# Swaps in an antibody Fv against a cyanobacterial YcfA-like protein

The site on this YcfA-like protein from Cyanobacteriota posed a problem of mixed chemistry. A helix displayed aromatic side chains beside positively charged ones, while the neighbouring strands interspersed arginines and small polar groups with aliphatic patches. A binder had to cover the nonpolar surface without leaving charges and hydrogen-bonding groups buried and unpaired. All structures here were computed, and every shift in binding was a prediction, not a measurement.

Target sequence: MTKLTKLVKRFLSEPSELRFSEVYSLLNAFGYQEIRSSGSHHIFRNAQGQNLVVPKTGGKMVKRTYIKQIVYFLELEKWYAEHQDET

Starting Fv: VH: QVQLQQSGPRLVRPSQTLSLTCAISGDSVSSKFVDWSWIRQSPSRGLEWLGRTTLIDGWDNYYAVSVKSRITVNPDTSRNQFTLQLNSVTPEDTALYYCARARPTRINGSYSEYWGQGTLVTVSS VL: QSALTQPASVSGSPGQSITISCTGTSSNIGFYDFVSWYQQHPDKAPKVLLYDVSLRPSGVSSRFSGSKSGNTASLTISGLQAEDQADYHCSSLEDDTITVFGGGTKLTVL

Backbone model:
């Protein structure tokens, strides 16, 4: 299982929280770059100009409500199903 | 096709509670990540977003600062509708009230795709 | 006193391009890229034209385009037509959970 596939699997488990660095890595792998931040709010944008807001809690963590939305909007269930054959 | 049908009183006396209902067809109020919103319009203030309820990891409610102390937006899953309650109304609450379904575009991004027919509510003694 | 400032009115002749501005602050338009534009004909509910600054929902004419710079978003209508005569409203995300609207702009087509 690739590093990215393992990370996606963690998102699909919808934990109570993940480290912001993990969310950052996943978003970058799906074509989203951080373009702005202010306090706890981080704005990511893809090549099509689509934006995501990711708030941090406690300066380090991203809560389940945002993890669930990332899973939905990036279609991670579909992506994982298509990449299950990778070791 | 999604349709939003509003109901409720058109005349409310000052200090009373304004209650409006938005019945949903062609979708479920329990659709995840969809904002079920109330927006009002008056000649002096234009469009004014009042608040919403959204199902994410449970029901999240968010309200405009100007009405936060007086407003409640509730989903009603058994009747497939959502409601507005605005307490302690004054003549300044006289407006055309809309319910809306906002399509999620991204995290915290949405736009109001479907609107109810509007309910003109007059607050006067 | 709308959270976002729009001109009260604009006008143009058929075939021209016009631009409607929507000015906010660094806590809404200046920070977030979640600006929407709505068209409203008399006695009708608003209809979305653009979302996320410049994206068009399916079925909206490519004559409508959007952009932003700093705290100001702009709606441009090219090839102005008589049916474009309407009120136009901008909205933006503020404080990651709240939506704010502009005061509206009446477009008159000569």
């Amino acid at each position: 299982m690739t590093k990215l596939t393992k990370l996606v699997k963690r998102f699909l488990s919808e934990p109570s929280e993940l480290r912001f660095s993990e969310v950052y890595s996943l978003l970058n792998a799906f074509g989203y770059q951080e373009i702005r931040s202010s306090g706890s709010h981080h704005i990511f944008r893809n090549a099509q100009g689509q934006n995501l807001v990711v708030p941090k809690t406690g300066g380090k963590m991203v809560k389940r409500t945002y993890i669930k939305q990332i899973v939905y909007f990036l279609e991670l269930e579909k992506w994982y199903a298509e990449h299950q054959d990778e070791t | 096709q999604v349709q939003l049908q509003q109901s409720g009183p058109r005349l409310v006396r000052p200090s009373q509670t304004l209650s409006l209902t938005c019945a949903i067809s062609g979708d479920s109020v329990s659709s995840k990540f969809v904002d079920w919103s109330w927006i009002r319009q008056s000649p002096s203030r234009g469009l004014e977003w009042l608040g919403r309820t959204t199902l994410i990891d449970g029901w999240d409610n968010y309200y405009a600062v100007s009405v936060k102390s007086r407003i409640t937006v509730n989903p009603d899953t058994s009747r497939n509708q959502f409601t507005l309650q605005l307490n302690s109304v004054t003549p300044e609450d006289t407006a055309l009230y809309y319910c809306a379904r906002a399509r999620p575009t991204r995290i915290n991004g949405s736009y109001s795709e479907y609107w109810g027919q509007g309910t003109l509510v007059t607050v006067s003694s | 006193q709308s959270a976002l400032t729009q001109p009260a009115s604009v006008s143009g002749s058929p075939g021209q391009s016009i631009t409607i501005s929507c000015t906010g602050t660094s806590s809404n338009i200046g920070f977030y890229d979640f600006v929407s534009w709505y068209q409203q004909h008399p006695d009708k509910a608003p209809k979305v034209l653009l979302y996320d600054v410049s994206l068009r929902p399916s079925g909206v004419s490519s004559r409508f385009s959007g952009s932003k710079s700093g705290n100001t978003a702009s709606l441009t209508i090219s090839g102005l037509q008589a049916e474009d005569q309407a009120d136009y409203h901008c909205s933006s995300l503020e404080d990651d959970t709240i939506t704010v609207f502009g005061g509206g702009t009446k477009l008159t087509v000569l």

The prefixes H: and L: mark the binder's heavy and light chains, and residues without a prefix belong to the target. Numbering is sequential along each chain and follows no antibody scheme.

In the starting model, heavy-chain loops covered the helix from Arg64 to Phe73, and CDR-L1 lay across the strands bearing Arg36, Ile43 and Val53. Each trial was compared with the parent, meaning the best design up to that point.

## Trial 1: H:p.Ile107Arg + L:p.Tyr32Ile

Predicted affinity fell sharply with H:p.Ile107Arg + L:p.Tyr32Ile. In the parent, H:Ile107 of CDR-H3 nestled among Leu52, Tyr66, Gln69, Ile70 and Phe73, while L:Tyr32 of CDR-L1 covered Ile43 and Val53. The variant could not be placed reliably on the target. Putting a charge in a largely nonpolar patch was a plausible cost, as was removing an aromatic ring, but the two could not be separated.

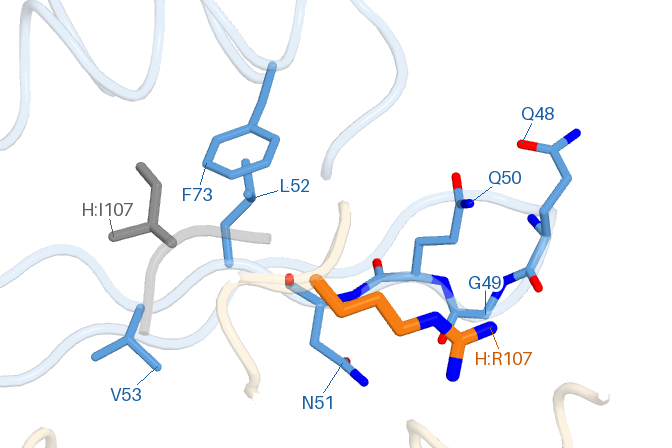
H:p.Ile107Arg laid onto the parent's pose near Asn51, Leu52, Val53 and Phe73, with the old side chain gray, the new one orange and target residues blue. Dashes in these pictures mark polar contacts in a single prediction; the discussion ignores those that don't recur across predictions.

## Trial 2: H:p.Asp57Ile

The single swap H:p.Asp57Ile was predicted to be very harmful. H:Asp57, in CDR-H2, had formed salt bridges with both Arg64 and Lys68. No trustworthy complex emerged with isoleucine, which probably left these two basic residues facing hydrocarbon where a counter-charge had been.

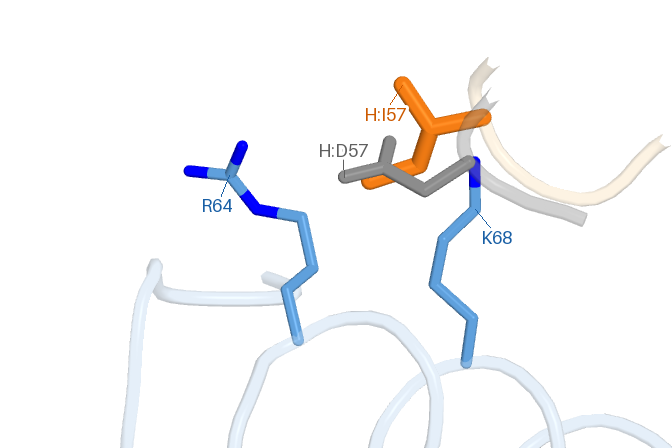
H:p.Asp57Ile superimposed on the parent's pose, beside Arg64 and Lys68.

## Trial 3: H:p.Phe33Trp + H:p.Asp57Ile

Together, H:p.Phe33Trp + H:p.Asp57Ile were expected to reduce affinity greatly. H:Phe33 of CDR-H1 had rested against Gln69 and Tyr72, and the variant's binding mode was too uncertain to show whether a larger indole fitted there. Removing the H:Asp57 carboxylate had already been very costly alone, so this trial said little about tryptophan.

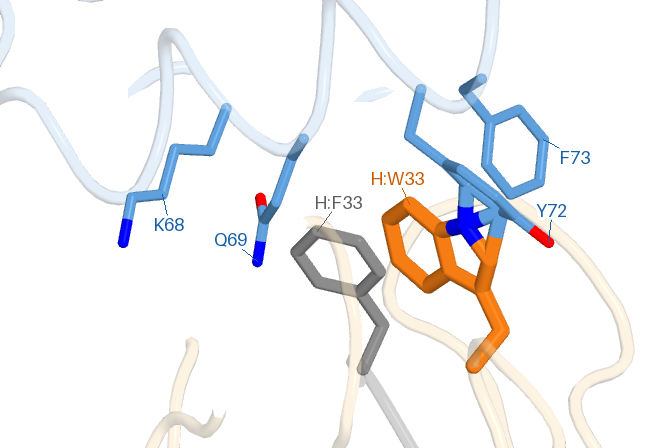
H:p.Phe33Trp with Lys68, Gln69, Tyr72 and Phe73.

## Trial 4: H:p.Phe33Leu + H:p.Pro104Ile

With H:p.Phe33Leu + H:p.Pro104Ile, predicted affinity fell. The parent had set the H:Phe33 ring against Gln69 and Tyr72, and H:Pro104 of CDR-H3 against Phe73. The variant gave no dependable pose. Both replacements were nonpolar, suggesting that hydrophobicity alone was not enough along this helix and that shape or loop geometry also mattered.

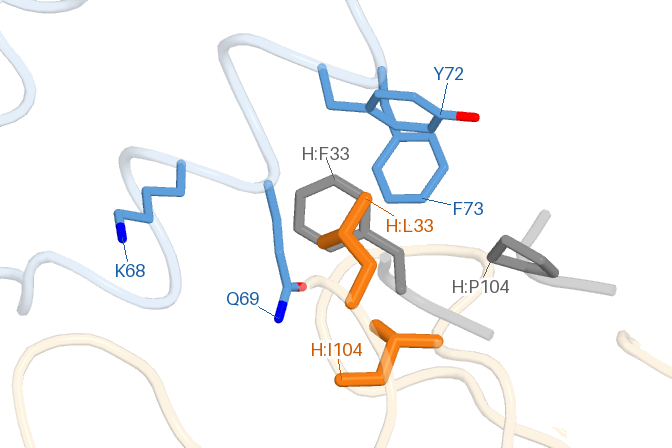
H:p.Phe33Leu + H:p.Pro104Ile alongside Lys68, Gln69, Tyr72 and Phe73.

## Trial 5: H:p.Phe33Ile + H:p.Ile56Gln

A large drop in predicted affinity followed H:p.Phe33Ile + H:p.Ile56Gln. H:Ile56 of CDR-H2 had leaned on Thr65 and Gln69, with its backbone hydrogen-bonded to Lys68. New contacts could not be assigned with confidence. A flexible amide may have filled that space poorly, and a branched isoleucine may have been a poor substitute for the flat ring of H:Phe33. The starting design remained the parent.

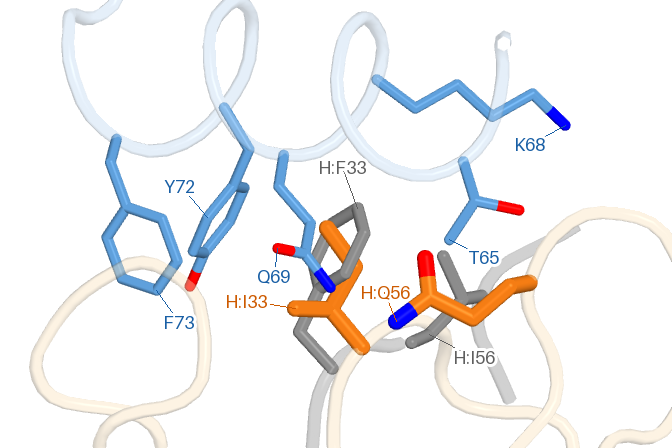
H:p.Phe33Ile + H:p.Ile56Gln with Thr65, Lys68, Gln69, Tyr72 and Phe73.

## Trial 6: H:p.Thr105Pro

Predicted affinity rose with H:p.Thr105Pro, and this variant became the parent. The CDR-H3 threonine had only grazed Phe73, and proline made no lasting contact of its own. Its neighbours changed partners, however: H:Arg106 stopped packing against Gln50, Asn51 and Leu52 and met Tyr66, while H:Asn108 reached Phe73. Because proline restricts backbone rotation, the benefit probably came from reshaping the loop.

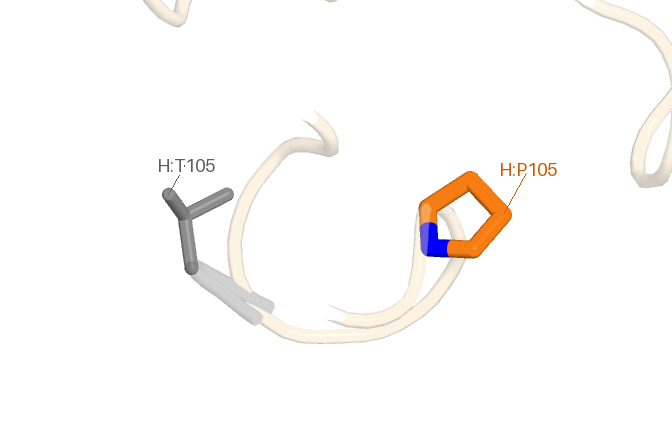
H:p.Thr105Pro with the old binder laid onto the new pose and no target residue near enough to draw.

## Trial 7: H:p.Ser110Gly

H:p.Ser110Gly left predicted affinity about level and was not kept. Neither serine nor glycine at this CDR-H3 position engaged the target steadily. Elsewhere, L:Asp52 gained a hydrogen bond to Asn51, while H:Ile107 lost contact with Gln69 and H:Asn108 with Phe73. These indirect changes may have offset one another.

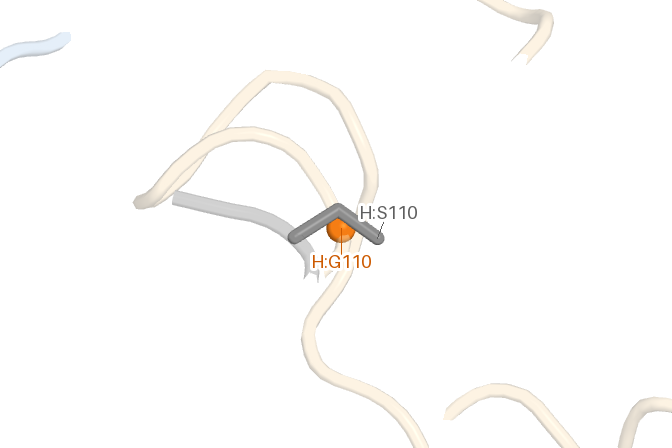
H:p.Ser110Gly, with no target residue within drawing range.

## Trial 8: L:p.Leu55Asn + L:p.Thr99Ser

The pair L:p.Leu55Asn + L:p.Thr99Ser was predicted to be harmless but of no clear benefit, so the parent stayed. L:Leu55 of CDR-L2 had lain against Gln50, a contact that asparagine did not maintain. Position L:99 in CDR-L3 had no persistent partner with either side chain. The leucine contact therefore seemed to contribute little.

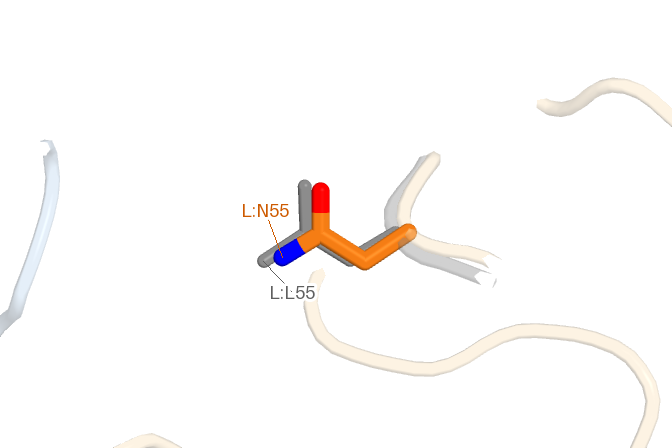
L:p.Leu55Asn with the old binder overlaid on the new pose and no target residue close enough to show.

## Trial 9: H:p.Ile56Ser + L:p.Phe34Tyr

H:p.Ile56Ser + L:p.Phe34Tyr was expected to reduce affinity. Serine lost the hold that H:Ile56 had on Thr65, Lys68 and Gln69. In CDR-L1, L:Tyr34 stayed against Asn51 and Val53, gave up Leu52 and added a hydrogen bond to the Asn51 backbone. Lost packing on the helix seemed the likelier cause, although neither swap was tested alone.

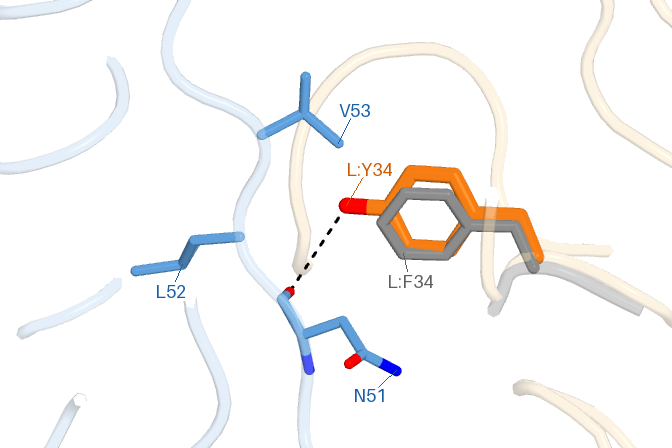
L:p.Phe34Tyr next to Asn51, Leu52 and Val53.

## Trial 10: H:p.Asp60Arg + L:p.Phe31Tyr

Combining H:p.Asp60Arg + L:p.Phe31Tyr made predicted affinity fall steeply. H:Asp60 of CDR-H2 had merely brushed Thr65, whereas L:Phe31 of CDR-L1 had been surrounded by Arg36, Ser37, Ser38, His41 and Ile43. The variant found no convincing position on the target. Reversing a charge near the basic helix could have been responsible, as could adding a hydroxyl in a closely fitted site.

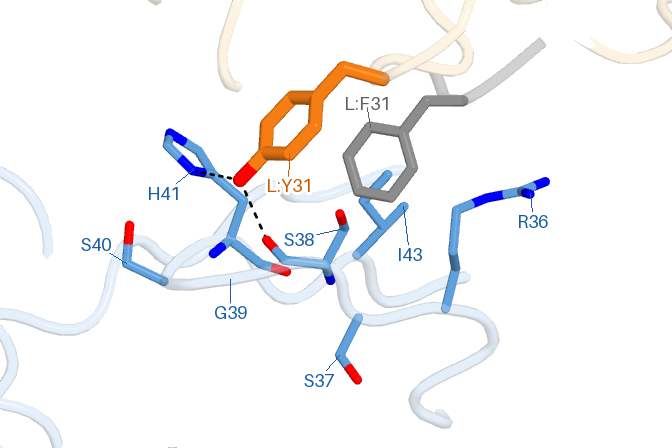
L:p.Phe31Tyr among Arg36, Ser37, Ser38, His41 and Ile43.

## Trial 11: H:p.Lys32Glu + H:p.Pro104Leu

The swaps H:p.Lys32Glu + H:p.Pro104Leu were predicted to be helpful as a pair, and both were carried forward. H:Lys32 of CDR-H1 had held a positive charge close to Lys68, and glutamate turned that encounter into a salt bridge. H:Asp57 gave up its own bridge to Lys68 and gained packing against Arg64 and Thr65. H:Leu104, like the proline before it, only skimmed Gln69. Giving each basic residue its own acidic partner was an appealing explanation, but an effect of leucine on the loop could not be excluded.

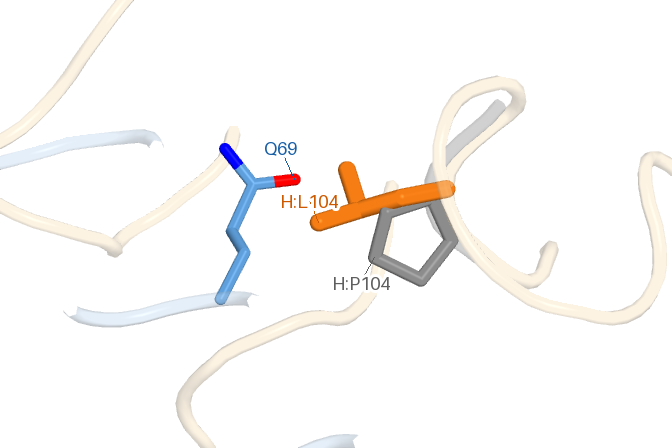
H:p.Pro104Leu near Gln69.

## Trial 12: H:p.Asp57Arg

H:p.Asp57Arg was expected to reduce affinity severely. In the new parent, the aspartate had paired with Arg64 and also touched Thr65 and Lys68. Arginine yielded no reliable complex, presumably because it brought a positive charge to an already basic patch. As in trial 2, the carboxylate appeared important, even with H:Glu32 now serving Lys68.

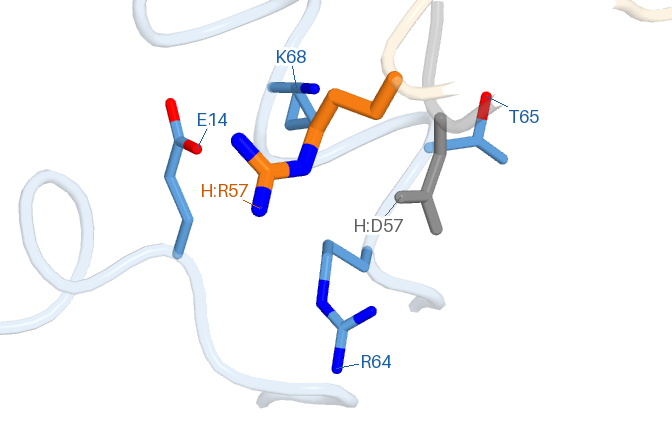
H:p.Asp57Arg placed on the parent's pose, with Glu14, Arg64, Thr65 and Lys68.

## Trial 13: H:p.Phe33Arg

Under H:p.Phe33Arg, predicted affinity fell far below the parent's. Phenylalanine had spanned Lys68, Gln69 and Tyr72, but arginine retained only Tyr72. Reduced packing, perhaps aggravated by a positive charge near Lys68, was the likely reason. Unlike the earlier paired swaps, this one tied a loss directly to position H:33.

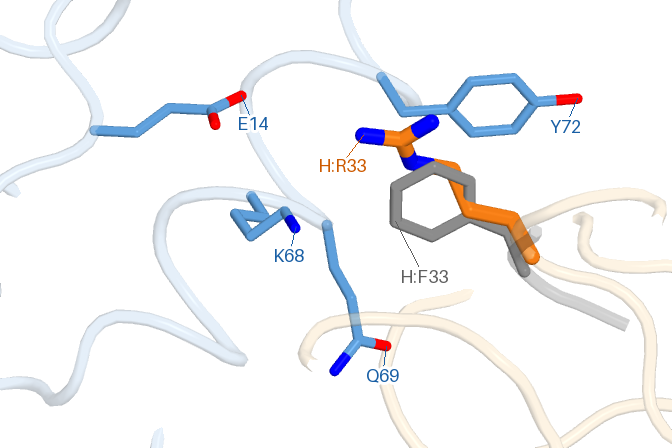
H:p.Phe33Arg with Glu14, Lys68, Gln69 and Tyr72.

## Trial 14: H:p.Asn108Leu + L:p.Phe31Tyr

H:p.Asn108Leu + L:p.Phe31Tyr was predicted to be harmful. In CDR-H3, H:Leu108 kept the asparagine's contact with Phe73 and added Leu52, while H:Ile107 gained a main-chain hydrogen bond with Val53. L:Tyr31 lost Ser37 but preserved the ring's other contacts and hydrogen-bonded to the backbones of Ser38 and His41. These apparent gains did not explain the decline. Both variants containing L:Tyr31 had fared poorly, which cast suspicion on the hydroxyl without isolating it.

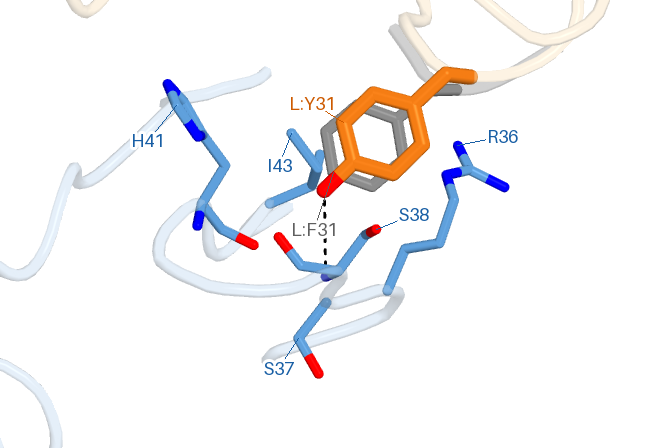
L:p.Phe31Tyr framed by Arg36, Ser37, Ser38, His41 and Ile43.

## Trial 15: L:p.Phe34Gln

Predicted affinity hardly moved with L:p.Phe34Gln, and the parent was retained. Phenylalanine had packed against Asn51 and Val53, both of which glutamine touched only lightly. An aromatic ring thus seemed dispensable at this position.

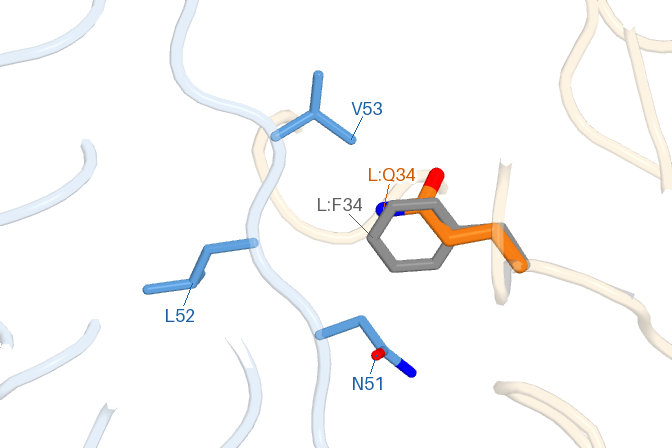
L:p.Phe34Gln beside Asn51, Leu52 and Val53.

## Trial 16: H:p.Ser112Asp + L:p.Leu93Lys

H:p.Ser112Asp + L:p.Leu93Lys was expected to enhance affinity greatly, and both swaps were kept. Position H:112 in CDR-H3 had no stable target contact before or after, and lysine at L:93 in CDR-L3 lost the leucine's faint contact with Val53. The gains lay elsewhere. The H:Leu104 backbone hydrogen-bonded to Tyr72, and H:Arg106 both packed against Tyr72 and bonded to its backbone, while H:Ile107 left Gln69. The new charges may have repositioned CDR-H3 from within the antibody, but neither that mechanism nor the share of each swap was established.

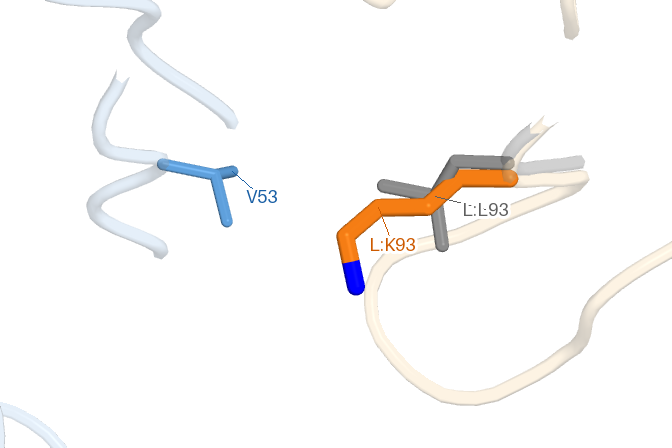
L:p.Leu93Lys near Val53.

## The resulting design

The best design overall came from trial 16 and carried H:p.Lys32Glu + H:p.Pro104Leu + H:p.Thr105Pro + H:p.Ser112Asp + L:p.Leu93Lys. Its predicted affinity was far above that of the starting Fv, and its interface was modelled with confidence.

Final Fv: VH: QVQLQQSGPRLVRPSQTLSLTCAISGDSVSSEFVDWSWIRQSPSRGLEWLGRTTLIDGWDNYYAVSVKSRITVNPDTSRNQFTLQLNSVTPEDTALYYCARARLPRINGSYDEYWGQGTLVTVSS VL: QSALTQPASVSGSPGQSITISCTGTSSNIGFYDFVSWYQQHPDKAPKVLLYDVSLRPSGVSSRFSGSKSGNTASLTISGLQAEDQADYHCSSKEDDTITVFGGGTKLTVL

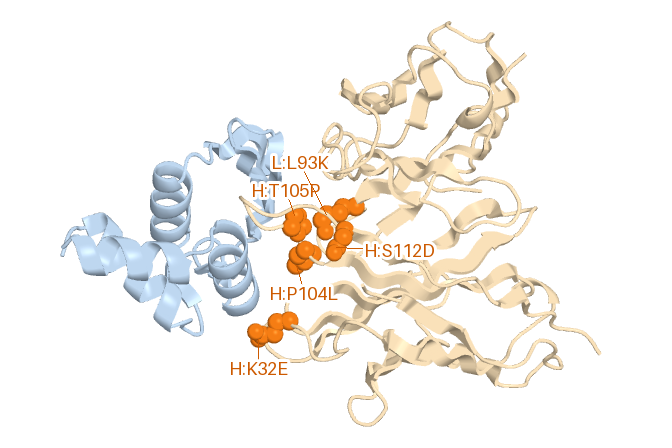
The whole final complex, with the target pale blue, the binder pale orange and side chains that differ from the start as orange spheres.

## What this target wanted from a binder

At the helix, the predictions favored acidic side chains opposite the basic ones, with H:Asp57 at Arg64 and, on less direct evidence, H:Glu32 at Lys68. They also favored phenylalanine at H:33 across Lys68, Gln69 and Tyr72, and probably a sizeable aliphatic residue at H:56 against Thr65 and Gln69.

On the strands, the favored design used L:Phe31 and L:Tyr32 as aromatic cover around Ile43, with L:Asp33, never varied, bridging Arg36 and Arg45. Positions L:34 and L:55 tolerated polar amides.

In CDR-H3, the predictions appeared to reward loop positioning, through H:Pro105 and the combination of H:Asp112 with L:Lys93, none of which steadily touched the target. In the final model, H:Arg106 lay on Tyr72 and formed a salt bridge with Glu75, H:Asn108 hydrogen-bonded to Glu75, and the nonpolar H:Ile107 covered Phe73, Leu74 and Glu75.

The predictions disfavored arginine at H:33 or H:57 and loss of the H:57 carboxylate. Paired swaps also argued, less firmly, against aliphatic residues at H:33, polar ones at H:56, arginine at H:60 or H:107, and tyrosine at L:31.